A nanobody against a Bacteroidales DUF4253 domain-containing protein

A tryptophan was the landmark of this site. It sat on a helix of the target, a DUF4253 domain-containing protein from Bacteroidales, with leucine and valine beside it and acidic residues to either side. The binder was a nanobody, and both chains are numbered sequentially here, without an antibody scheme.

The target: MLLQTIIDIAAKCGWSVTVSVIDIDCTAFDFRRRTRSGVPFCFCADMTGGNPATLLDEILSFIDAFQPSTFARQWCELSGAGDSLEARALAEMDDMRTEAWLLAVELSETIASPERRTPPWHIWN

The starting nanobody: QLQLVESGGGLVQAGGSMRLSCAASRNIDYFFTGWHRQAPGKQRELVAKIFRDRTVYADSVKGRFTISRDNTKNTVYLQMNSLKVEDTAVYYCAALPPRTLRRYWGQGTQVTVSS

Every structure and every effect on binding that follows was inferred by computation, not seen in an experiment.

That tryptophan was W101. With L102 and V105, it formed a hydrophobic patch on the target, covered at the start by the nanobody's F32, F51 and L96, one from each CDR loop. The nanobody's L101, which shared the tryptophan's number by coincidence, lay against a neighbouring patch, while its K49, R54 and R103 paired with target glutamates. Each candidate carried one or more swaps in the nanobody and was compared with the incumbent, the best design so far.

The first candidate, L96T, was predicted to diminish binding. In CDR3, the leucine had rested on the target's W101 and V105, and with threonine there the nanobody could not be placed reliably. A shorter, more polar side chain may have covered that patch too poorly in this setting.

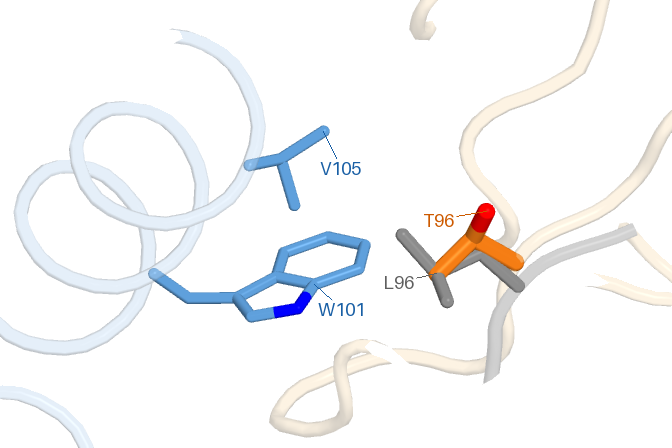
L96T beside target W101 and V105, with the old side chain gray, the new one orange and the target's residues blue. These views use one predicted model apiece and draw its polar contacts as dashes; the discussion ignores those that don't recur across predictions.

R52L, R54Y and T100K came together, and they too were predicted to diminish binding. In CDR2, R52 had grazed target D95 and T98, and R54 had formed a salt bridge with target E99. In CDR3, T100 had made a backbone hydrogen bond to the tryptophan. No dependable pose emerged, but removing positive charge beside acidic residues was a plausible cost.

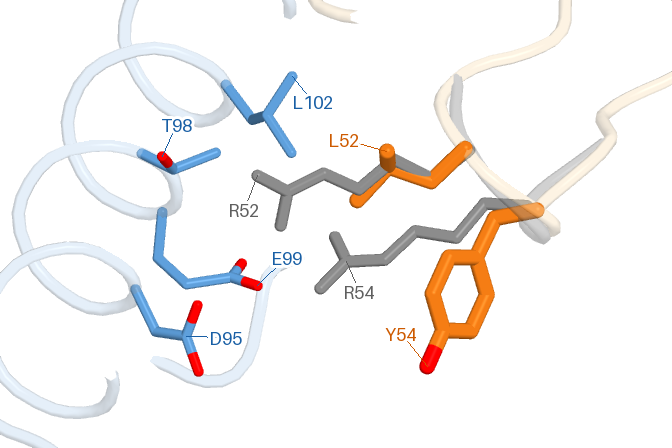
R54Y and R52L laid onto the earlier pose, near target D95, T98, E99 and L102.

Predicted binding was also diminished by R52F alone. The arginine had only brushed target D95 and T98, yet the phenylalanine version had no convincing placement. So light a contact explained little, though a flexible, charged side chain may have suited this polar edge better than a ring.

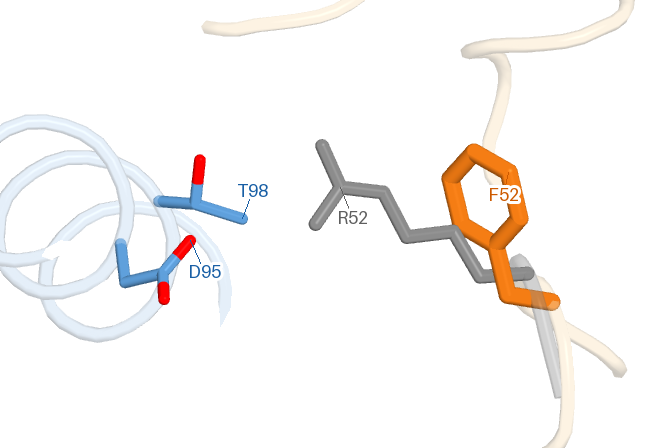
R52F beside target D95 and T98.

The next candidate combined Y30M, R54N and L101S, and was expected to diminish binding. Y30 in CDR1 had skimmed the tryptophan, R54 had paired with target E99, and L101 in CDR3 had nestled among target L56, L60, A104, V105 and S108. The new pose was uncertain. Serine seemed a poor filler for that largely hydrophobic hollow, although the swaps' effects could not be separated.

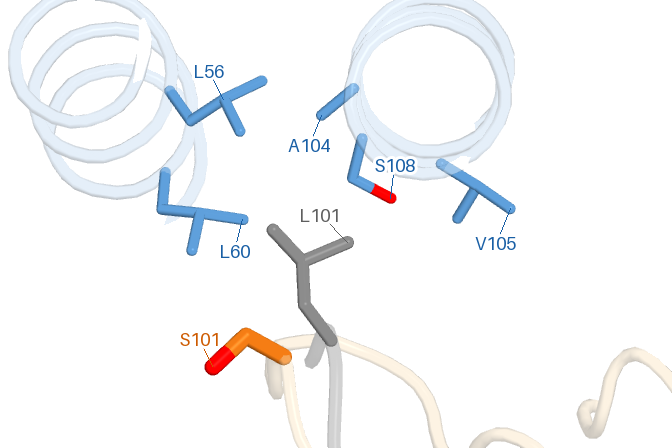
L101S laid onto the earlier pose, among target L56, L60, A104, V105 and S108.

F32V, in CDR1, was predicted to boost binding, and this candidate became the incumbent. Phenylalanine had lain across target W101, L102 and V105, whereas valine kept only W101, and the nanobody shifted. Less contact did not itself explain the gain. Perhaps the smaller side chain let the surrounding loops settle more comfortably.

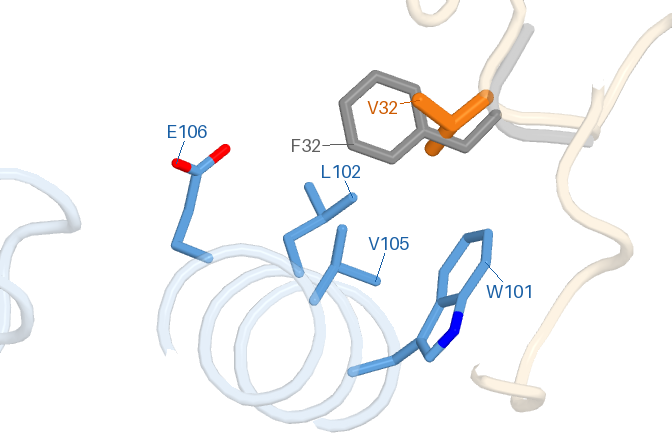
F32V with target W101, L102, V105 and E106.

With V56E, predicted binding stayed about level. This CDR2 valine had made no lasting contact. In a shifted pose, glutamate formed a salt bridge with target K12 but also approached the like charge of target E106, so attraction and repulsion may have cancelled. The swap was not kept.

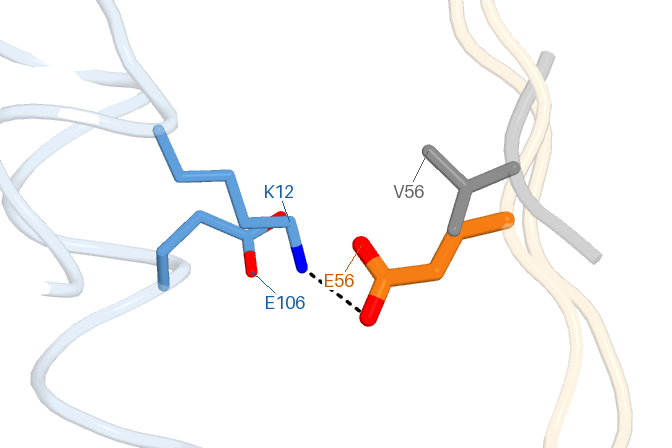
V56E with target K12 and E106.

Y30L, L96T and R102E were together predicted to boost binding, and all were carried forward. Leucine at 30 skimmed target W101 as tyrosine had, threonine at 96 only brushed target W101 and V105 where leucine had packed, and CDR3 position 102 had no steady partner before or after. The pose moved, but the contacts offered no clear cause. L96T had been unfavorable alone, so its effect may have depended on V32, or its companions may have outweighed it.

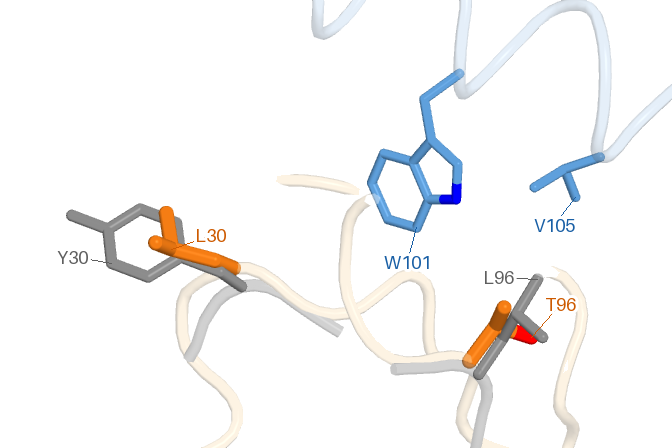
L96T and Y30L near target W101 and V105.

Next came V32F, T96L and E102R, which were predicted to diminish binding sharply. In an altered pose, F32 again covered target W101, L102 and V105, L96 again pressed on W101 and V105, and R102 found no regular partner. These reversals left only Y30L of the accepted swaps. More hydrophobic contact had not made a better design, possibly because the bulk interfered with how the loops sat.

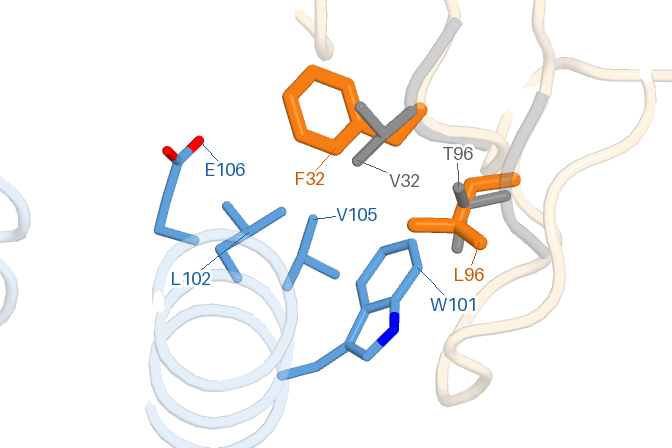
V32F and T96L with target W101, L102, V105 and E106.

For K49S, R99I and T100I, the prediction was greatly diminished binding. K49 in CDR2 had bridged to target E106 and E109. In CDR3, R99 had leaned on target I63 and R97, despite the latter's like charge, and T100 had supplied its backbone hydrogen bond. The candidate found no trustworthy pose. Serine could not replace lysine's salt bridges, which may have been part of the cost.

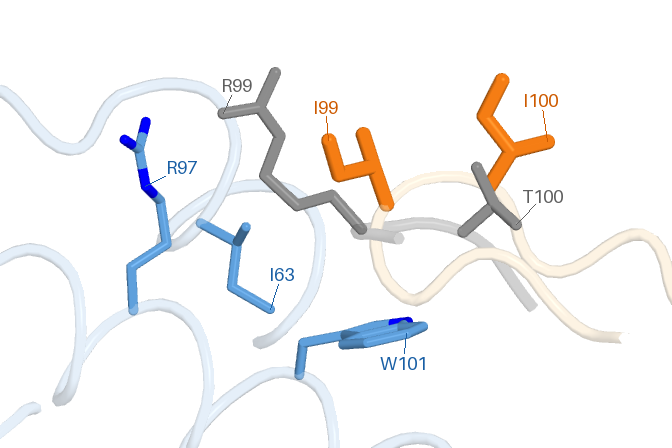
R99I and T100I laid onto the earlier pose, near target I63, R97 and W101.

A candidate bearing V32F, T96L and P98V was expected to diminish binding substantially. In the incumbent, V32 and the CDR3 proline P98 had both rested on the tryptophan, with T96 lightly touching it. The new arrangement could not be established. This was another large loss with F32 and L96 restored together, which cast suspicion on that pair without isolating it.

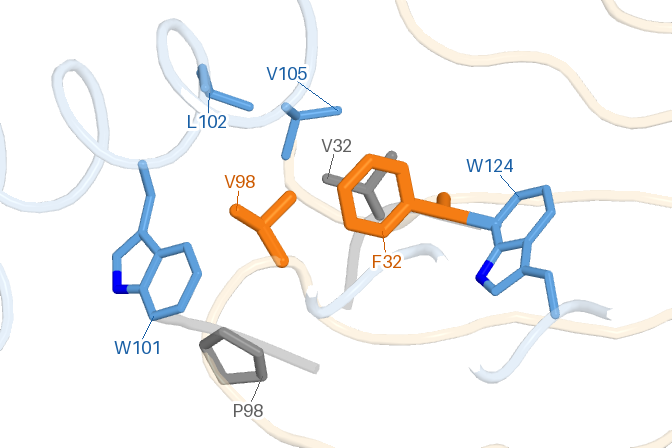
V32F and P98V with target W101, L102, V105 and W124.

V56E returned on the newer incumbent and left predicted binding essentially unchanged. Once more the pose shifted, and a position that had been idle gained a salt bridge to target K12 while nearing target E106. The same trade of charges seemed to apply, and valine stayed.

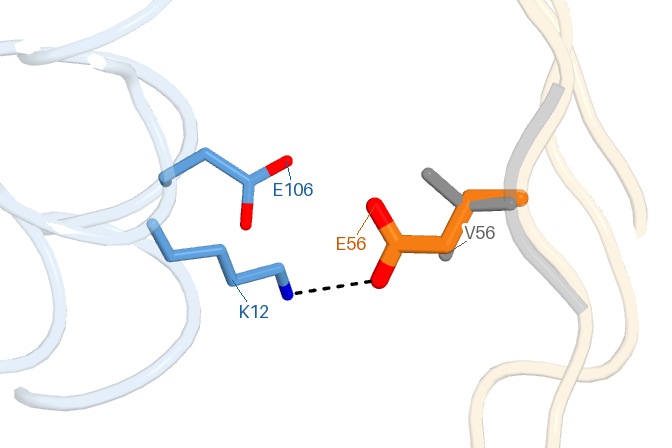
V56E near target K12 and E106.

Together, R54N, T100Y and R103N were predicted to diminish binding severely. R54 had paired with target E99, T100 had hydrogen-bonded to the tryptophan, and R103 in CDR3 had lain against target E109 in a salt bridge. No reliable complex was obtained. Neutral asparagines presumably matched those glutamates less well than arginines, although the bulky tyrosine could also have contributed.

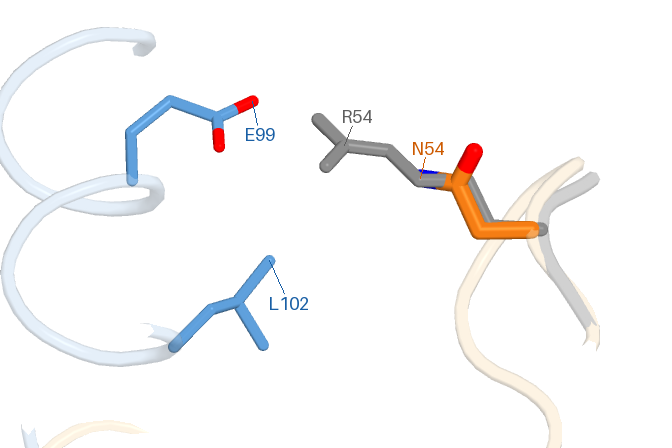
R54N laid onto the earlier pose, beside target E99 and L102.

L30I, K49R and P98L markedly diminished predicted binding. Isoleucine at 30 still grazed the tryptophan, leucine at 98 still packed on it, and arginine at 49 kept the salt bridges to target E106 and E109 while adding packing on E106. As the pose shifted, the nanobody's V32 reached target L102, its H36 hydrogen-bonded to target E109, and its R54 pressed on target E99. These contacts did not account for the loss.

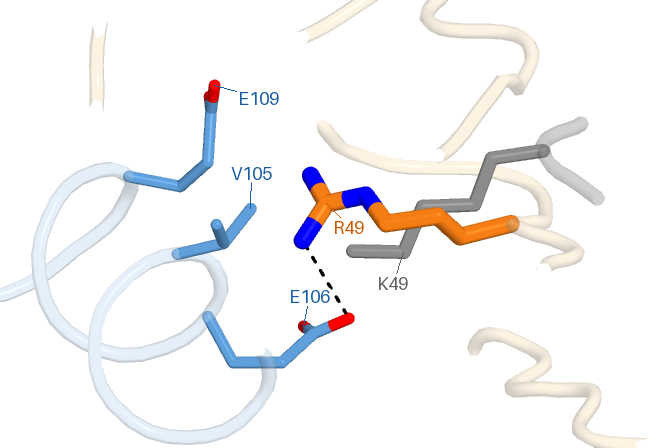
K49R with target V105, E106 and E109.

Binding was predicted to be much diminished by K49R, R54Y and L101M. The original residues had held the target's glutamates and the hollow by its L56 and L60, and their replacements could not be positioned with confidence. Tyrosine gave up a charge, and flexible methionine may have fitted less neatly than branched leucine. K49R had now featured in two large losses, though never alone.

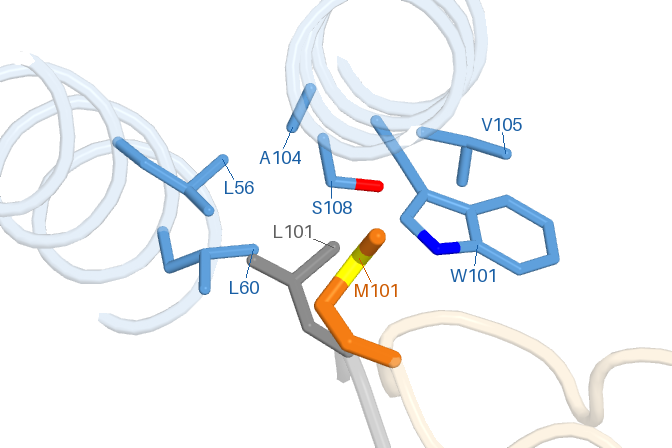
L101M in the nanobody, among target L56, L60, W101, A104, V105 and S108.

The combination of F51V, R54L and P98A was computed to diminish binding considerably. F51 in CDR2 had spread over target T98, W101 and L102, with P98 also on the tryptophan and R54 paired with target E99. With no settled pose to inspect, a reasonable inference was that smaller side chains uncovered the central patch while leucine gave up a salt bridge.

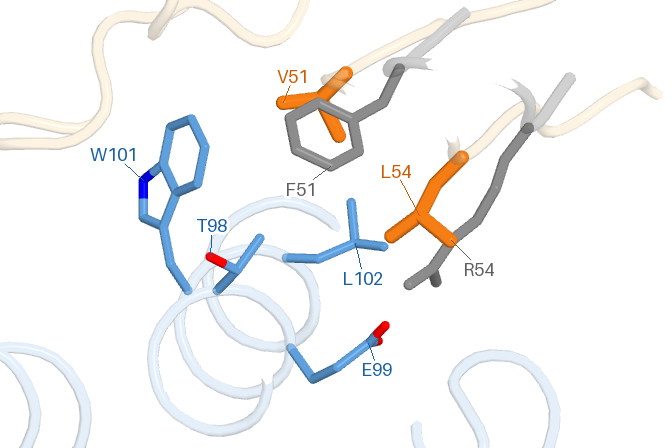
F51V and R54L with target T98, E99, W101 and L102.

F31W, P98M and R99I followed, and were predicted to diminish binding by a wide margin. F31 in CDR1 had just reached the tryptophan, P98 had sat against it, and R99 had lain along target I63 and R97. Larger side chains at 31 and 98 might have crowded the tryptophan, but the placement was too uncertain to tell.

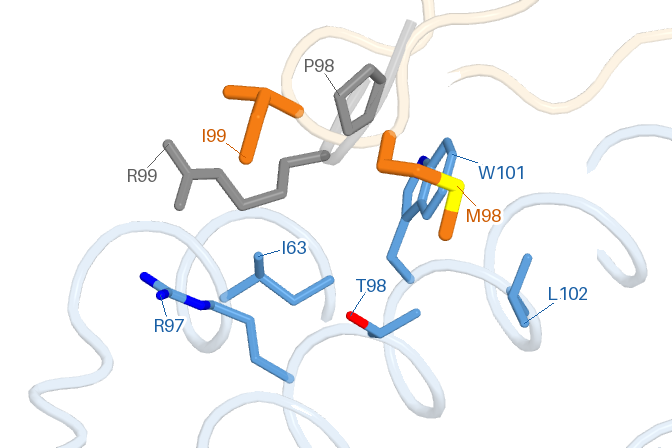
R99I and P98M laid onto the earlier pose, near target I63, R97, T98, W101 and L102.

With T96L, R99S and E102R, binding was expected to diminish. The pose moved, L96 regained its packing on target W101 and V105, and R102 remained without a steady contact. Serine at 99 escaped the like charge of target R97 but only grazed target L60, I63 and W101. Again, restoring L96 and R102 accompanied a loss, though the serine's share was unknown.

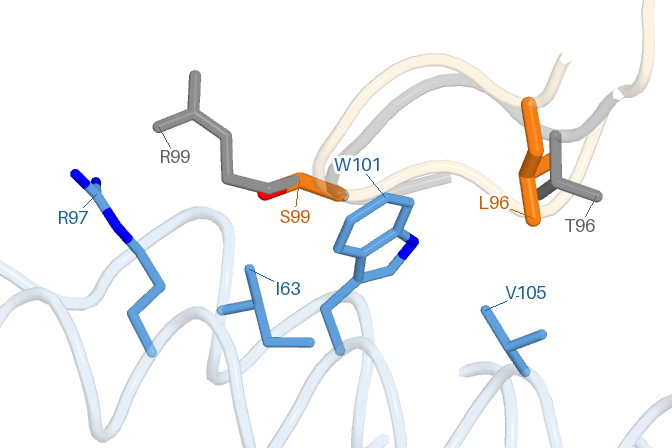
R99S and T96L with target I63, R97, W101 and V105.

T55I, P97D and P98V were predicted to boost binding, and this candidate replaced the incumbent. Valine at 98 lay on both W101 and V105 of the target, where proline had reached only W101. Position 55 in CDR2 still had no lasting contact, and aspartate at 97 in CDR3 gave up proline's light touch on the tryptophan.

The nanobody also resettled. Its L30 now packed on target W101, its V32 moved from W101 to V105, and its R52 gained a salt bridge with target D94. Its R99 left target I63 and the like charge of R97. Replacing adjacent prolines may have freed CDR3 to fit differently, but no single swap could be credited, and P98V had earlier been part of a large loss.

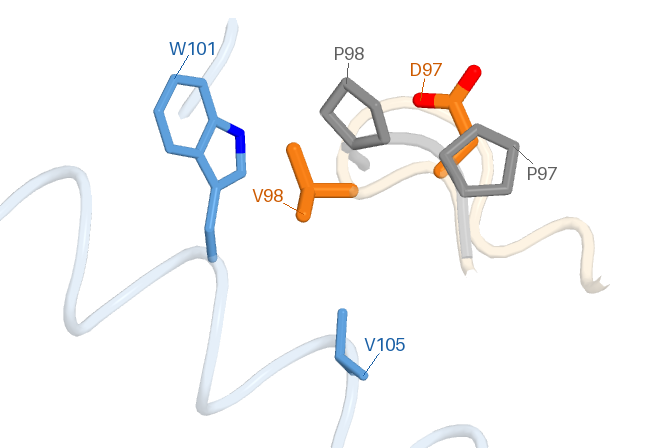
P98V and P97D near target W101 and V105, with the old binder laid onto the new pose.

That candidate was the best overall. It carried Y30L, F32V, T55I, L96T, P97D, P98V and R102E, which together were predicted to boost binding greatly over the start, and its interface was modelled with confidence.

The final nanobody: QLQLVESGGGLVQAGGSMRLSCAASRNIDLFVTGWHRQAPGKQRELVAKIFRDRIVYADSVKGRFTISRDNTKNTVYLQMNSLKVEDTAVYYCAATDVRTLERYWGQGTQVTVSS

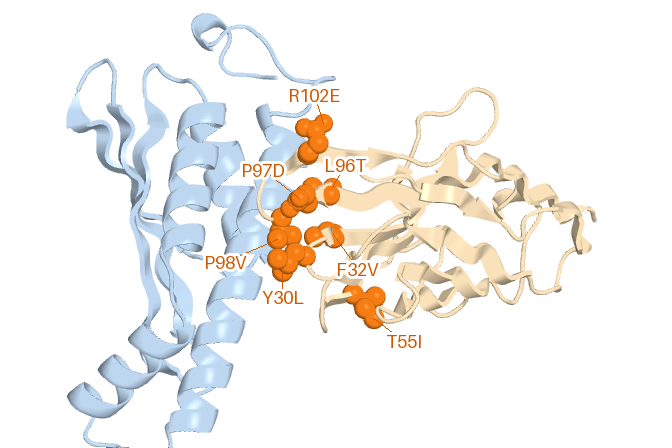
The whole final complex, with the target pale blue, the binder pale orange and side chains that differ from the start as orange spheres.

So what did this target want from a binder? At the centre, the predictions favored covering its W101, L102 and V105 with the ring of F51 and the modest side chains of L30, V32, T96 and V98. Among those, only valine at 32 showed a predicted benefit as a lone swap. Next door, they favored keeping the nanobody's L101 in the hydrophobic hollow by target L56, L60 and A104.

Around that core, they favored complementary charges, mostly positive: K49 facing target E106 and E109, R103 facing E109, R52 facing D94, and R54 facing D95 and E99, with the nanobody's acidic D53 answering target R36. They went against candidates that stripped those positive charges, shrank F51 or L101, or restored the bulky F32 and L96 together, although most of that evidence came from combined swaps. They also gave no reward for a new salt bridge that came with a like-charge neighbour, and more contact alone was no guarantee of stronger predicted binding.